# Nanobody replacements against terminase

Target, terminase: MAKKKIPTVDTIKKRTIEDMESLGVYKKEYRDLIDIYADTYYSYLTAQKEFEEGGRQFETMTAAGNPKKSGIVDSIEKLRKDIIAYSDRLCLSPKSLETVTAEKQNKSTLASVLSKLE

Starting nanobody binder, numbered sequentially: EVQLLESGGGEVQPGGSLRLSCAASGSIGIVLEQSWYRQAPGKQREWVSTIGDLGSTEYAESVKGRFTISRDNAKNTLYLQMSSLRAEDTAVYYCARLYADPSYDLILLSYWGQGTLVTVKP

Co-folded model of the target and the binder:
């Protein structure tokens, strides 16, 4: 994980568009949401890298010596939820896959999901 | 490639307990979420519980206080401890994983188990 270079926002955006086109869900109306998704995805990967390099500190100490959730953990949790919410709206999430053909989404995985639902 | 395998289902009486397990083989990046879903006969699949990448947990209102999601990262296994079971909990239970950044070529990938049946006899 730590050895992989984080892709640029533009790279994530391009790959997101390619995946949406392969799934048949791309529309020009999604361009702004795709921009936000790519920025959020990049921020998530960057925050995860910072968390790992900072020793995975889940808590910091207040001035009174009480533990509190570290700011980086709070940020990662918010970014995770945002990635999933945006991916759902872009038809890239598991809930959206129940209603779309996902040729780019590893056909064996999708076929397994569909068979389990019926 | 990732495969998920549920176990621990079975028959129990109302008020009983079961612990479901979901063992994963393989890994393809960052596990964003691990979740349990269930589907009763003739009904739509419904979300039960989620544990996030950093260990935060969320529960559907219908199971809060009765079910506990947990994980063992060393065993690559997700758990659902079910207590105070009711007839309405009868369903096939599925685990799911959502991955981010699998080699930077994909956006998000979801994987599902085959399901394990839980029957709460009246």

All structures and outcomes here are computed predictions, with no laboratory measurement behind them.

## Gly52 to Gln, Tyr104 to Phe, Tyr111 to Gln

Q: Suppose these replacements enter the binder. What happens to predicted binding?

A: It weakens greatly, and the start remains the running best. Originally, Tyr104 rests against target Pro7 and makes a backbone hydrogen bond to target Arg15, while Gly52 and Tyr111 make little or no contact. The variant cannot be placed reliably, and no single replacement can be blamed.

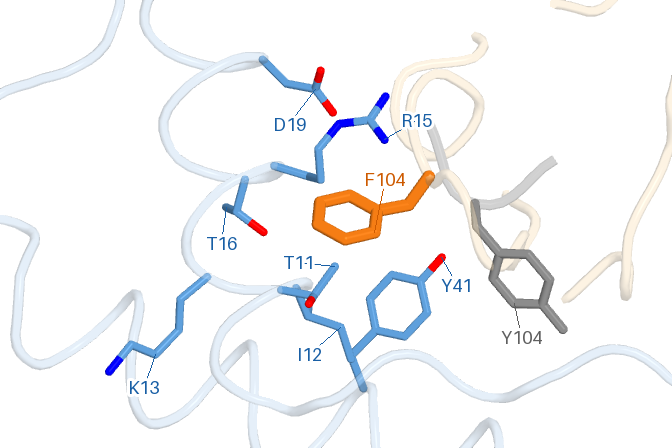
Tyr104 to Phe, with the old side chain gray, the new one orange, and target residues including Arg15 and Tyr41 blue. Here and below, any dashes link polar atoms that lie close in one sampled model; only those that persist from model to model count as bonds in the text.

## Leu106 to Tyr

Q: Is the Tyr106 variant expected to out-bind the running best?

A: No, it falls far short. In CDR3, Leu106 only grazes target Asp19 and Tyr41. Tyrosine leaves no dependable binding arrangement, perhaps because this version of the binder cannot accommodate the ring.

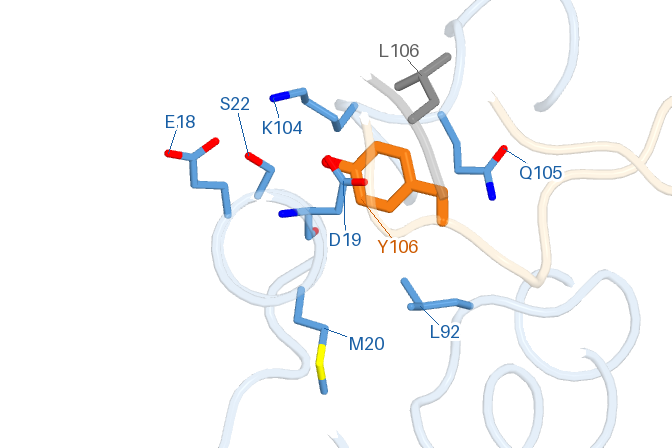
Leu106 to Tyr, with target Asp19, Met20 and Leu92.

## Asp53 to Met

Q: What does methionine here do to predicted affinity?

A: It lowers it sharply, leaving the binder's placement uncertain. Asp53 in CDR2 hydrogen-bonds to target Tyr44 and Gln48 and forms a salt bridge with target Arg80. Uncharged methionine cannot reproduce this network, which probably explains the loss.

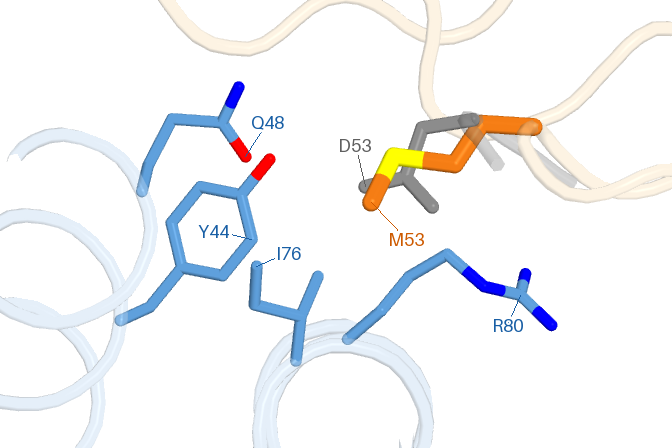
Asp53 to Met, with target Tyr44, Gln48 and Arg80.

## Asp101 to Ser, Asp105 to Gly

Q: How does this CDR3 pair affect the computed favourability of binding?

A: It goes up, and both enter the running best. Position 101 loses its backbone hydrogen bond to target Tyr41, and position 105 still makes only light contact. The binder shifts, bringing Leu106 against target Thr16 and Tyr37 while giving up some CDR2 contacts. Less negative charge near target Asp19, or a more flexible loop, may help.

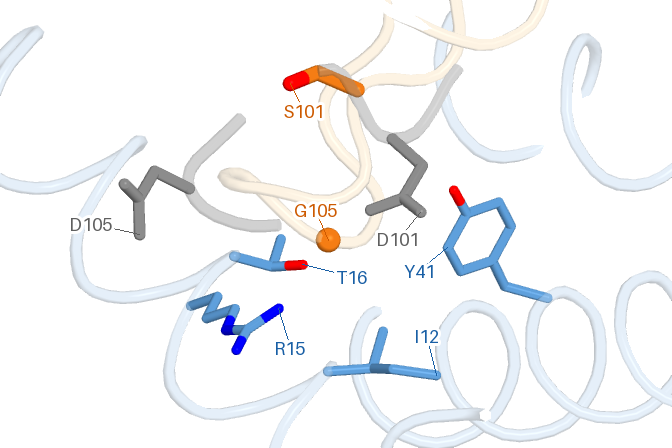
Asp101 to Ser and Asp105 to Gly, with target Arg15, Thr16 and Tyr41.

## Gly52 to Ser, Pro102 to Asp, Ser110 to Arg

Q: Do these replacements tend to improve or spoil modelled binding?

A: They spoil it badly, and no convincing complex emerges. Gly52 and Ser110 merely brush target Arg80 and Leu117 respectively, and Pro102 has no lasting partner, so the contacts do not explain the drop.

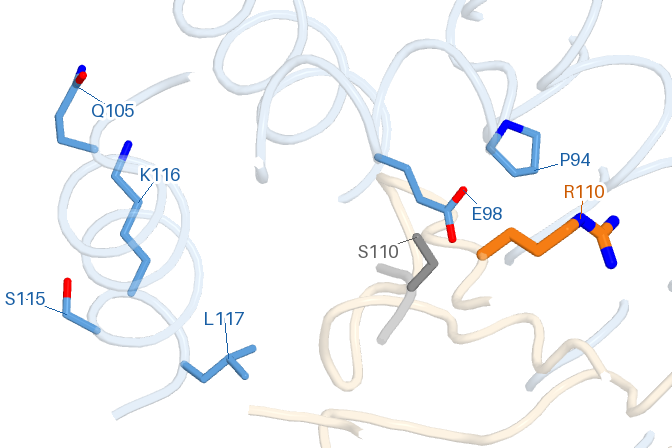
Ser110 to Arg, with target Pro94, Glu98 and Leu117.

## Leu54 to Asp

Q: With Asp54 present, is the nanobody predicted to be a poorer binder?

A: Yes, far poorer, with no settled position on the target. Leu54 in CDR2 lies against target Val73 and Ile76. Burying a charge on this hydrophobic patch is probably costly.

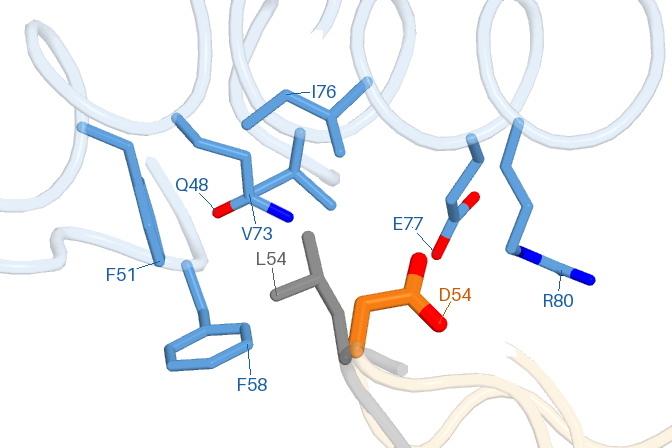
Leu54 to Asp, with target Val73, Ile76 and Glu77.

## Glu33 to Ile, Gly52 to Val, Leu54 to Ile

Q: Suppose these three are introduced. How does predicted binding respond?

A: It weakens greatly, and the fit becomes unreliable. Isoleucine cannot keep the salt bridge from Glu33 in CDR1 to target Arg80, and two beta-branched residues may distort CDR2. Their effects cannot be separated.

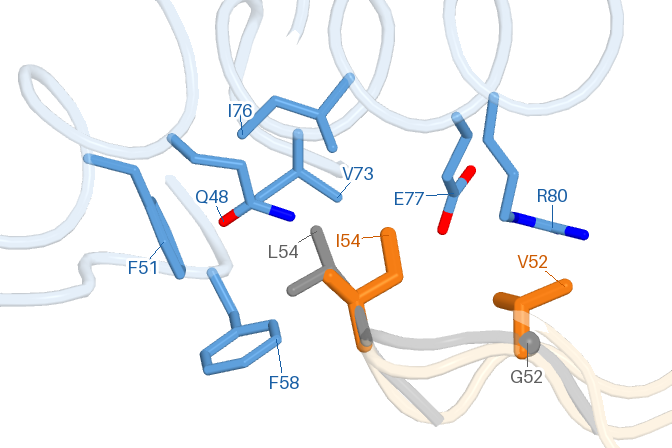
Gly52 to Val and Leu54 to Ile, with target Val73, Ile76 and Arg80.

## Leu32 to Ala

Q: Can the Ala32 variant out-bind the running best in the predictions?

A: No, it falls far short and cannot be positioned with confidence. Leu32 in CDR1 leans on target Tyr44, and alanine is probably too short to cover that ring.

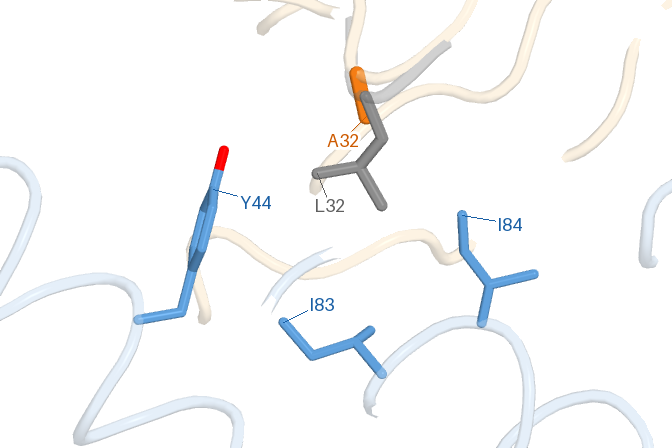
Leu32 to Ala, with target Tyr44, Ile83 and Ile84.

## Ser101 to Phe, Gly105 to Tyr, Tyr111 to Ser

Q: What do these CDR3 replacements do to expected affinity?

A: They lower it steeply, with no trustworthy complex. Ser101 and Gly105 both skim target Tyr41, so large rings may crowd the loop. Losing Tyr111 could also matter, although it has no stable target contact.

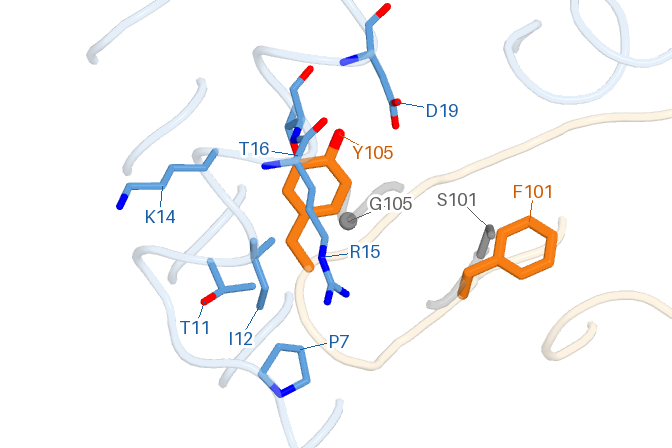
Ser101 to Phe and Gly105 to Tyr, with target Ile12, Arg15 and Thr16.

## Ser103 to Gly, Leu109 to Ile

Q: How is the computed favourability of binding affected by this pair?

A: It is essentially unaffected, and neither is kept. Position 103 still grazes target Arg15, while position 109 trades packing against target Leu114 for a faint touch on target Pro94. That packing appears dispensable.

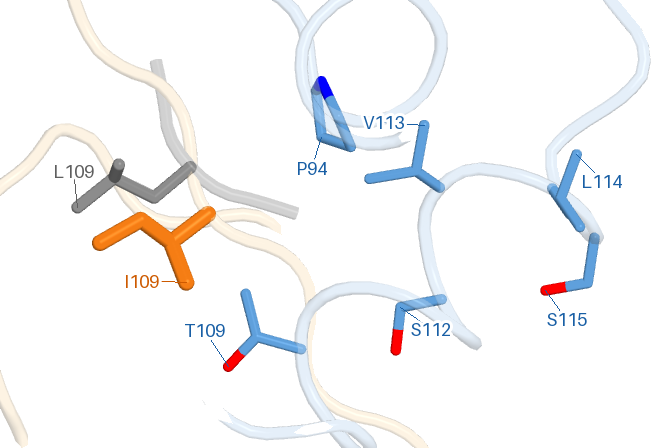
Leu109 to Ile, with target Pro94 and Leu114.

## Ser56 to His, Ile107 to Asn

Q: Does this pair improve or spoil predicted binding?

A: It spoils it. His56 in CDR2 gains packing against target Glu77, and Asn107 replaces packing on target Asp19 with hydrogen bonds to target Thr16, Asp19 and Tyr41. However, the binder shifts and Leu106 loses its packing against target Thr16 and Tyr37, which may outweigh the gains.

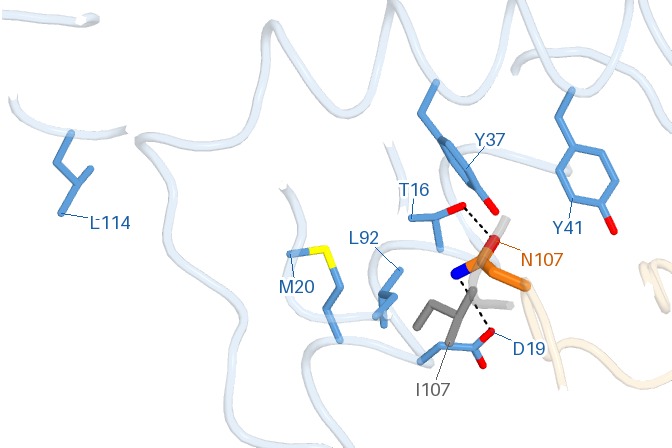
Ile107 to Asn, with target Thr16, Asp19 and Tyr41.

## Tyr111 to Gly

Q: Is Gly111 expected to make this a poorer binder?

A: Yes, much poorer, with no reliable placement. Tyr111 has no persistent target partner, so contacts offer no explanation. Its ring may support the base of CDR3.

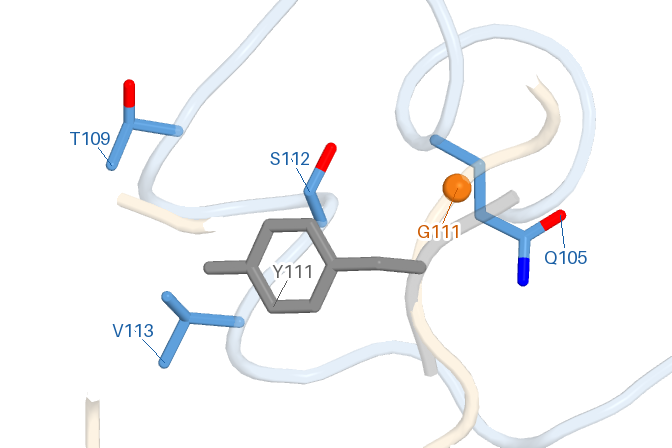
Tyr111 to Gly, with target Thr109, Ser112 and Val113.

## Leu98 to Ile, Leu109 to Thr, Tyr111 to Trp

Q: Suppose CDR3 takes these replacements. What happens to modelled binding?

A: Little changes, and the running best stands. Although the binder shifts, Ile98 preserves the hydrophobic contact with target Ile84. Thr109 lets go of target Leu114, and Trp111 may supply the same internal support as tyrosine.

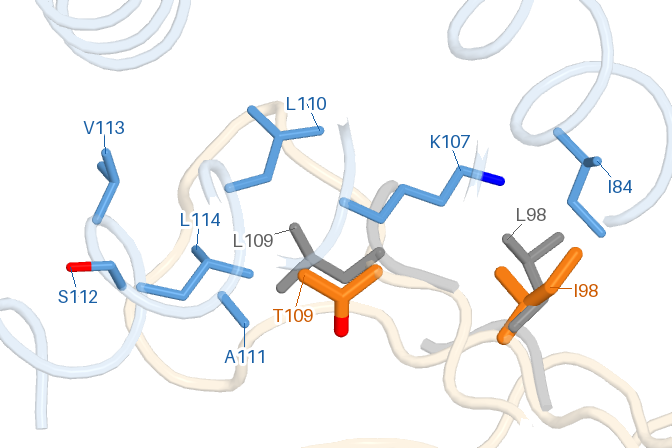
Leu98 to Ile and Leu109 to Thr, with target Ile84 and Leu114.

## Leu54 to Tyr, Leu106 to Tyr

Q: Is this variant predicted to out-bind the running best?

A: No, it ties and is not kept. Tyr54 hydrogen-bonds to target Gln48 and meets target Phe51, Phe58 and Ile76, while Tyr106 lies against target Ile12, Arg15 and Tyr41. In the shifted complex, Asp53 loses its bonds to target Tyr44 and Arg80, possibly cancelling the gains. Given its earlier result, tolerance of Tyr106 seems to depend on the rest of the binder.

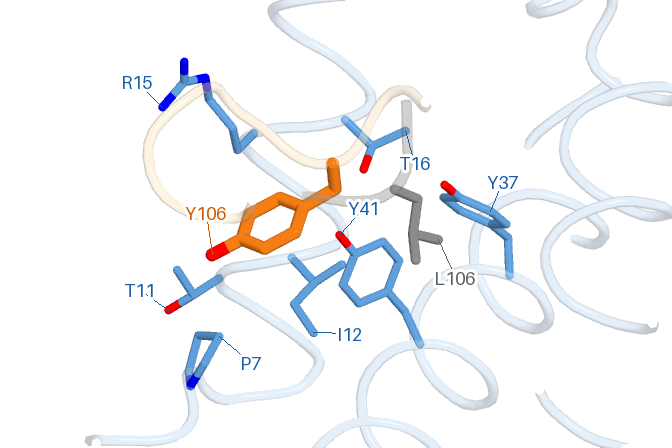
Leu106 to Tyr, with target Ile12, Arg15 and Tyr41.

## Asp53 to Arg, Pro102 to Asp, Ser110 to Gln

Q: What do these three do to computed affinity?

A: They lower it greatly, leaving no credible arrangement. Arg53 puts a positive charge where aspartate pairs with target Arg80. Repulsion is plausible, though the other replacements may contribute.

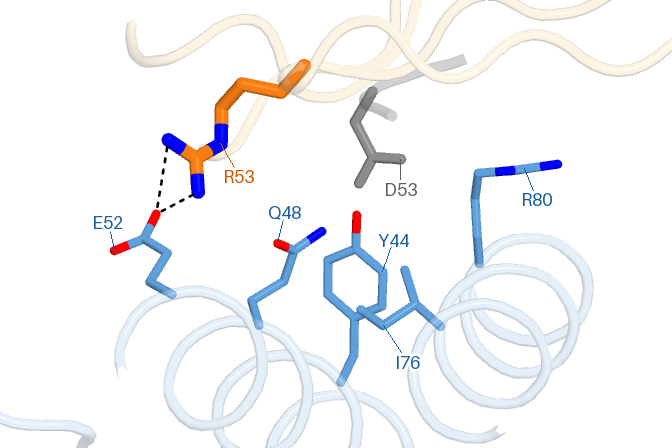
Asp53 to Arg, with target Tyr44, Gln48 and Arg80.

## Gly52 to Tyr, Ala100 to Leu, Ser103 to Asp

Q: How does this set affect the predicted favourability of binding?

A: It goes up, and all three join the running best. Tyr52 rests on target Arg80, Leu100 reaches beyond target Tyr41 to target Tyr44 and Ile83, and Asp103 forms a salt bridge with target Lys4. The binder shifts, losing Glu33's bridge to target Arg80 and Asp53's bond to target Gln48. Broader packing may compensate, but no replacement earns the credit alone.

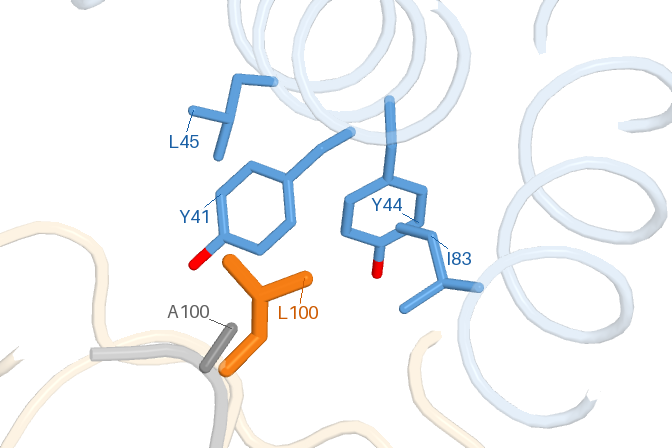
Ala100 to Leu, with target Tyr41, Tyr44 and Ile83.

## Leu109 to Tyr

Q: Does Tyr109 tend to improve or spoil modelled binding?

A: It improves it and is carried forward. Leu109 sits against target Leu117, whereas Tyr109 has no lasting contact, so its own contacts do not explain the gain. The binder shifts, suggesting an indirect effect on how CDR3 sits.

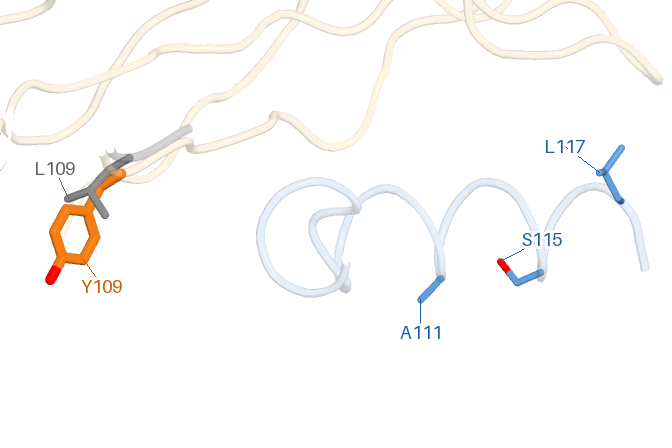
Leu109 to Tyr, with target Ala111, Ser115 and Leu117.

## Asp103 to Arg, Leu106 to Asn

Q: With this pair present, is a poorer binder expected?

A: Yes, a far poorer one. Leu106 nestles among target Thr16, Asp19, Met20, Tyr37, Ser87, Leu90 and Cys91. Asn106 makes hydrogen bonds but loses most of that packing as the binder shifts, a likely cause. Position 103 also loses its backbone hydrogen bond to target Arg15, so the blame may be shared.

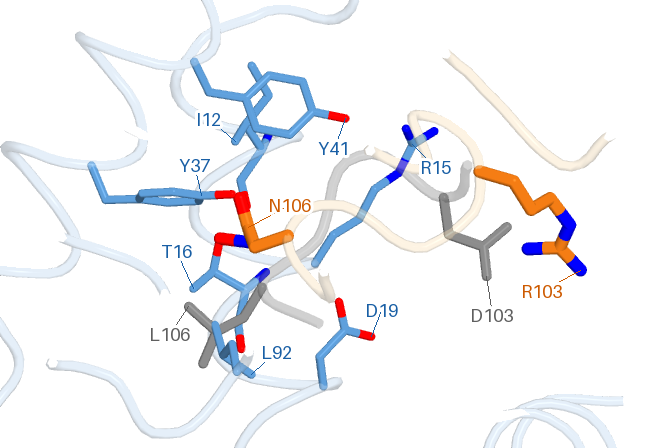
Asp103 to Arg and Leu106 to Asn, with target Arg15, Thr16 and Tyr37.

## What this target wants

The overall best design carries Tyr52, Leu100, Ser101, Asp103, Gly105 and Tyr109. It has a confidently modelled interface and is predicted to bind far better than the start.

Its sequence: EVQLLESGGGEVQPGGSLRLSCAASGSIGIVLEQSWYRQAPGKQREWVSTIYDLGSTEYAESVKGRFTISRDNAKNTLYLQMSSLRAEDTAVYYCARLYLSPDYGLILYSYWGQGTLVTVKP

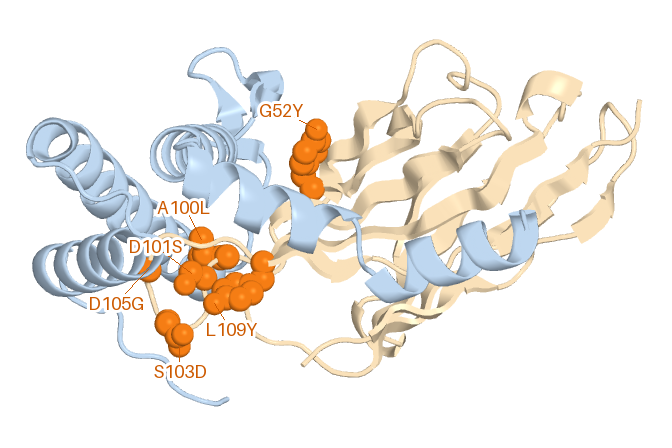
The final complex, with the target pale blue, the binder pale orange and side chains that differ from the start as orange spheres.

The predictions favour hydrophobic side chains against the target's helices. Binder Leu32 and Leu100 cover target Tyr44, Leu54 meets target Phe51, Val73 and Ile76, and Leu98 and Leu108 contact target Ile84. Binder Leu106 fills the site around target Met20, Tyr37 and Leu90.

They also favour an acidic binder residue at 53, facing target Arg80 and Tyr44, and an aromatic one at 111, perhaps for loop support. Small residues at 101 and 105 help as a pair, Tyr52, Leu100 and Asp103 help as a group, and Tyr109 helps without steady contact.

In the binder, they argue against methionine at 53, a negative charge at 54, and cutting back the side chains at 32 or 111. Variants with asparagine at 106 or 107 also fare worse, each alongside another replacement, suggesting that new hydrogen bonds here do not repay lost packing.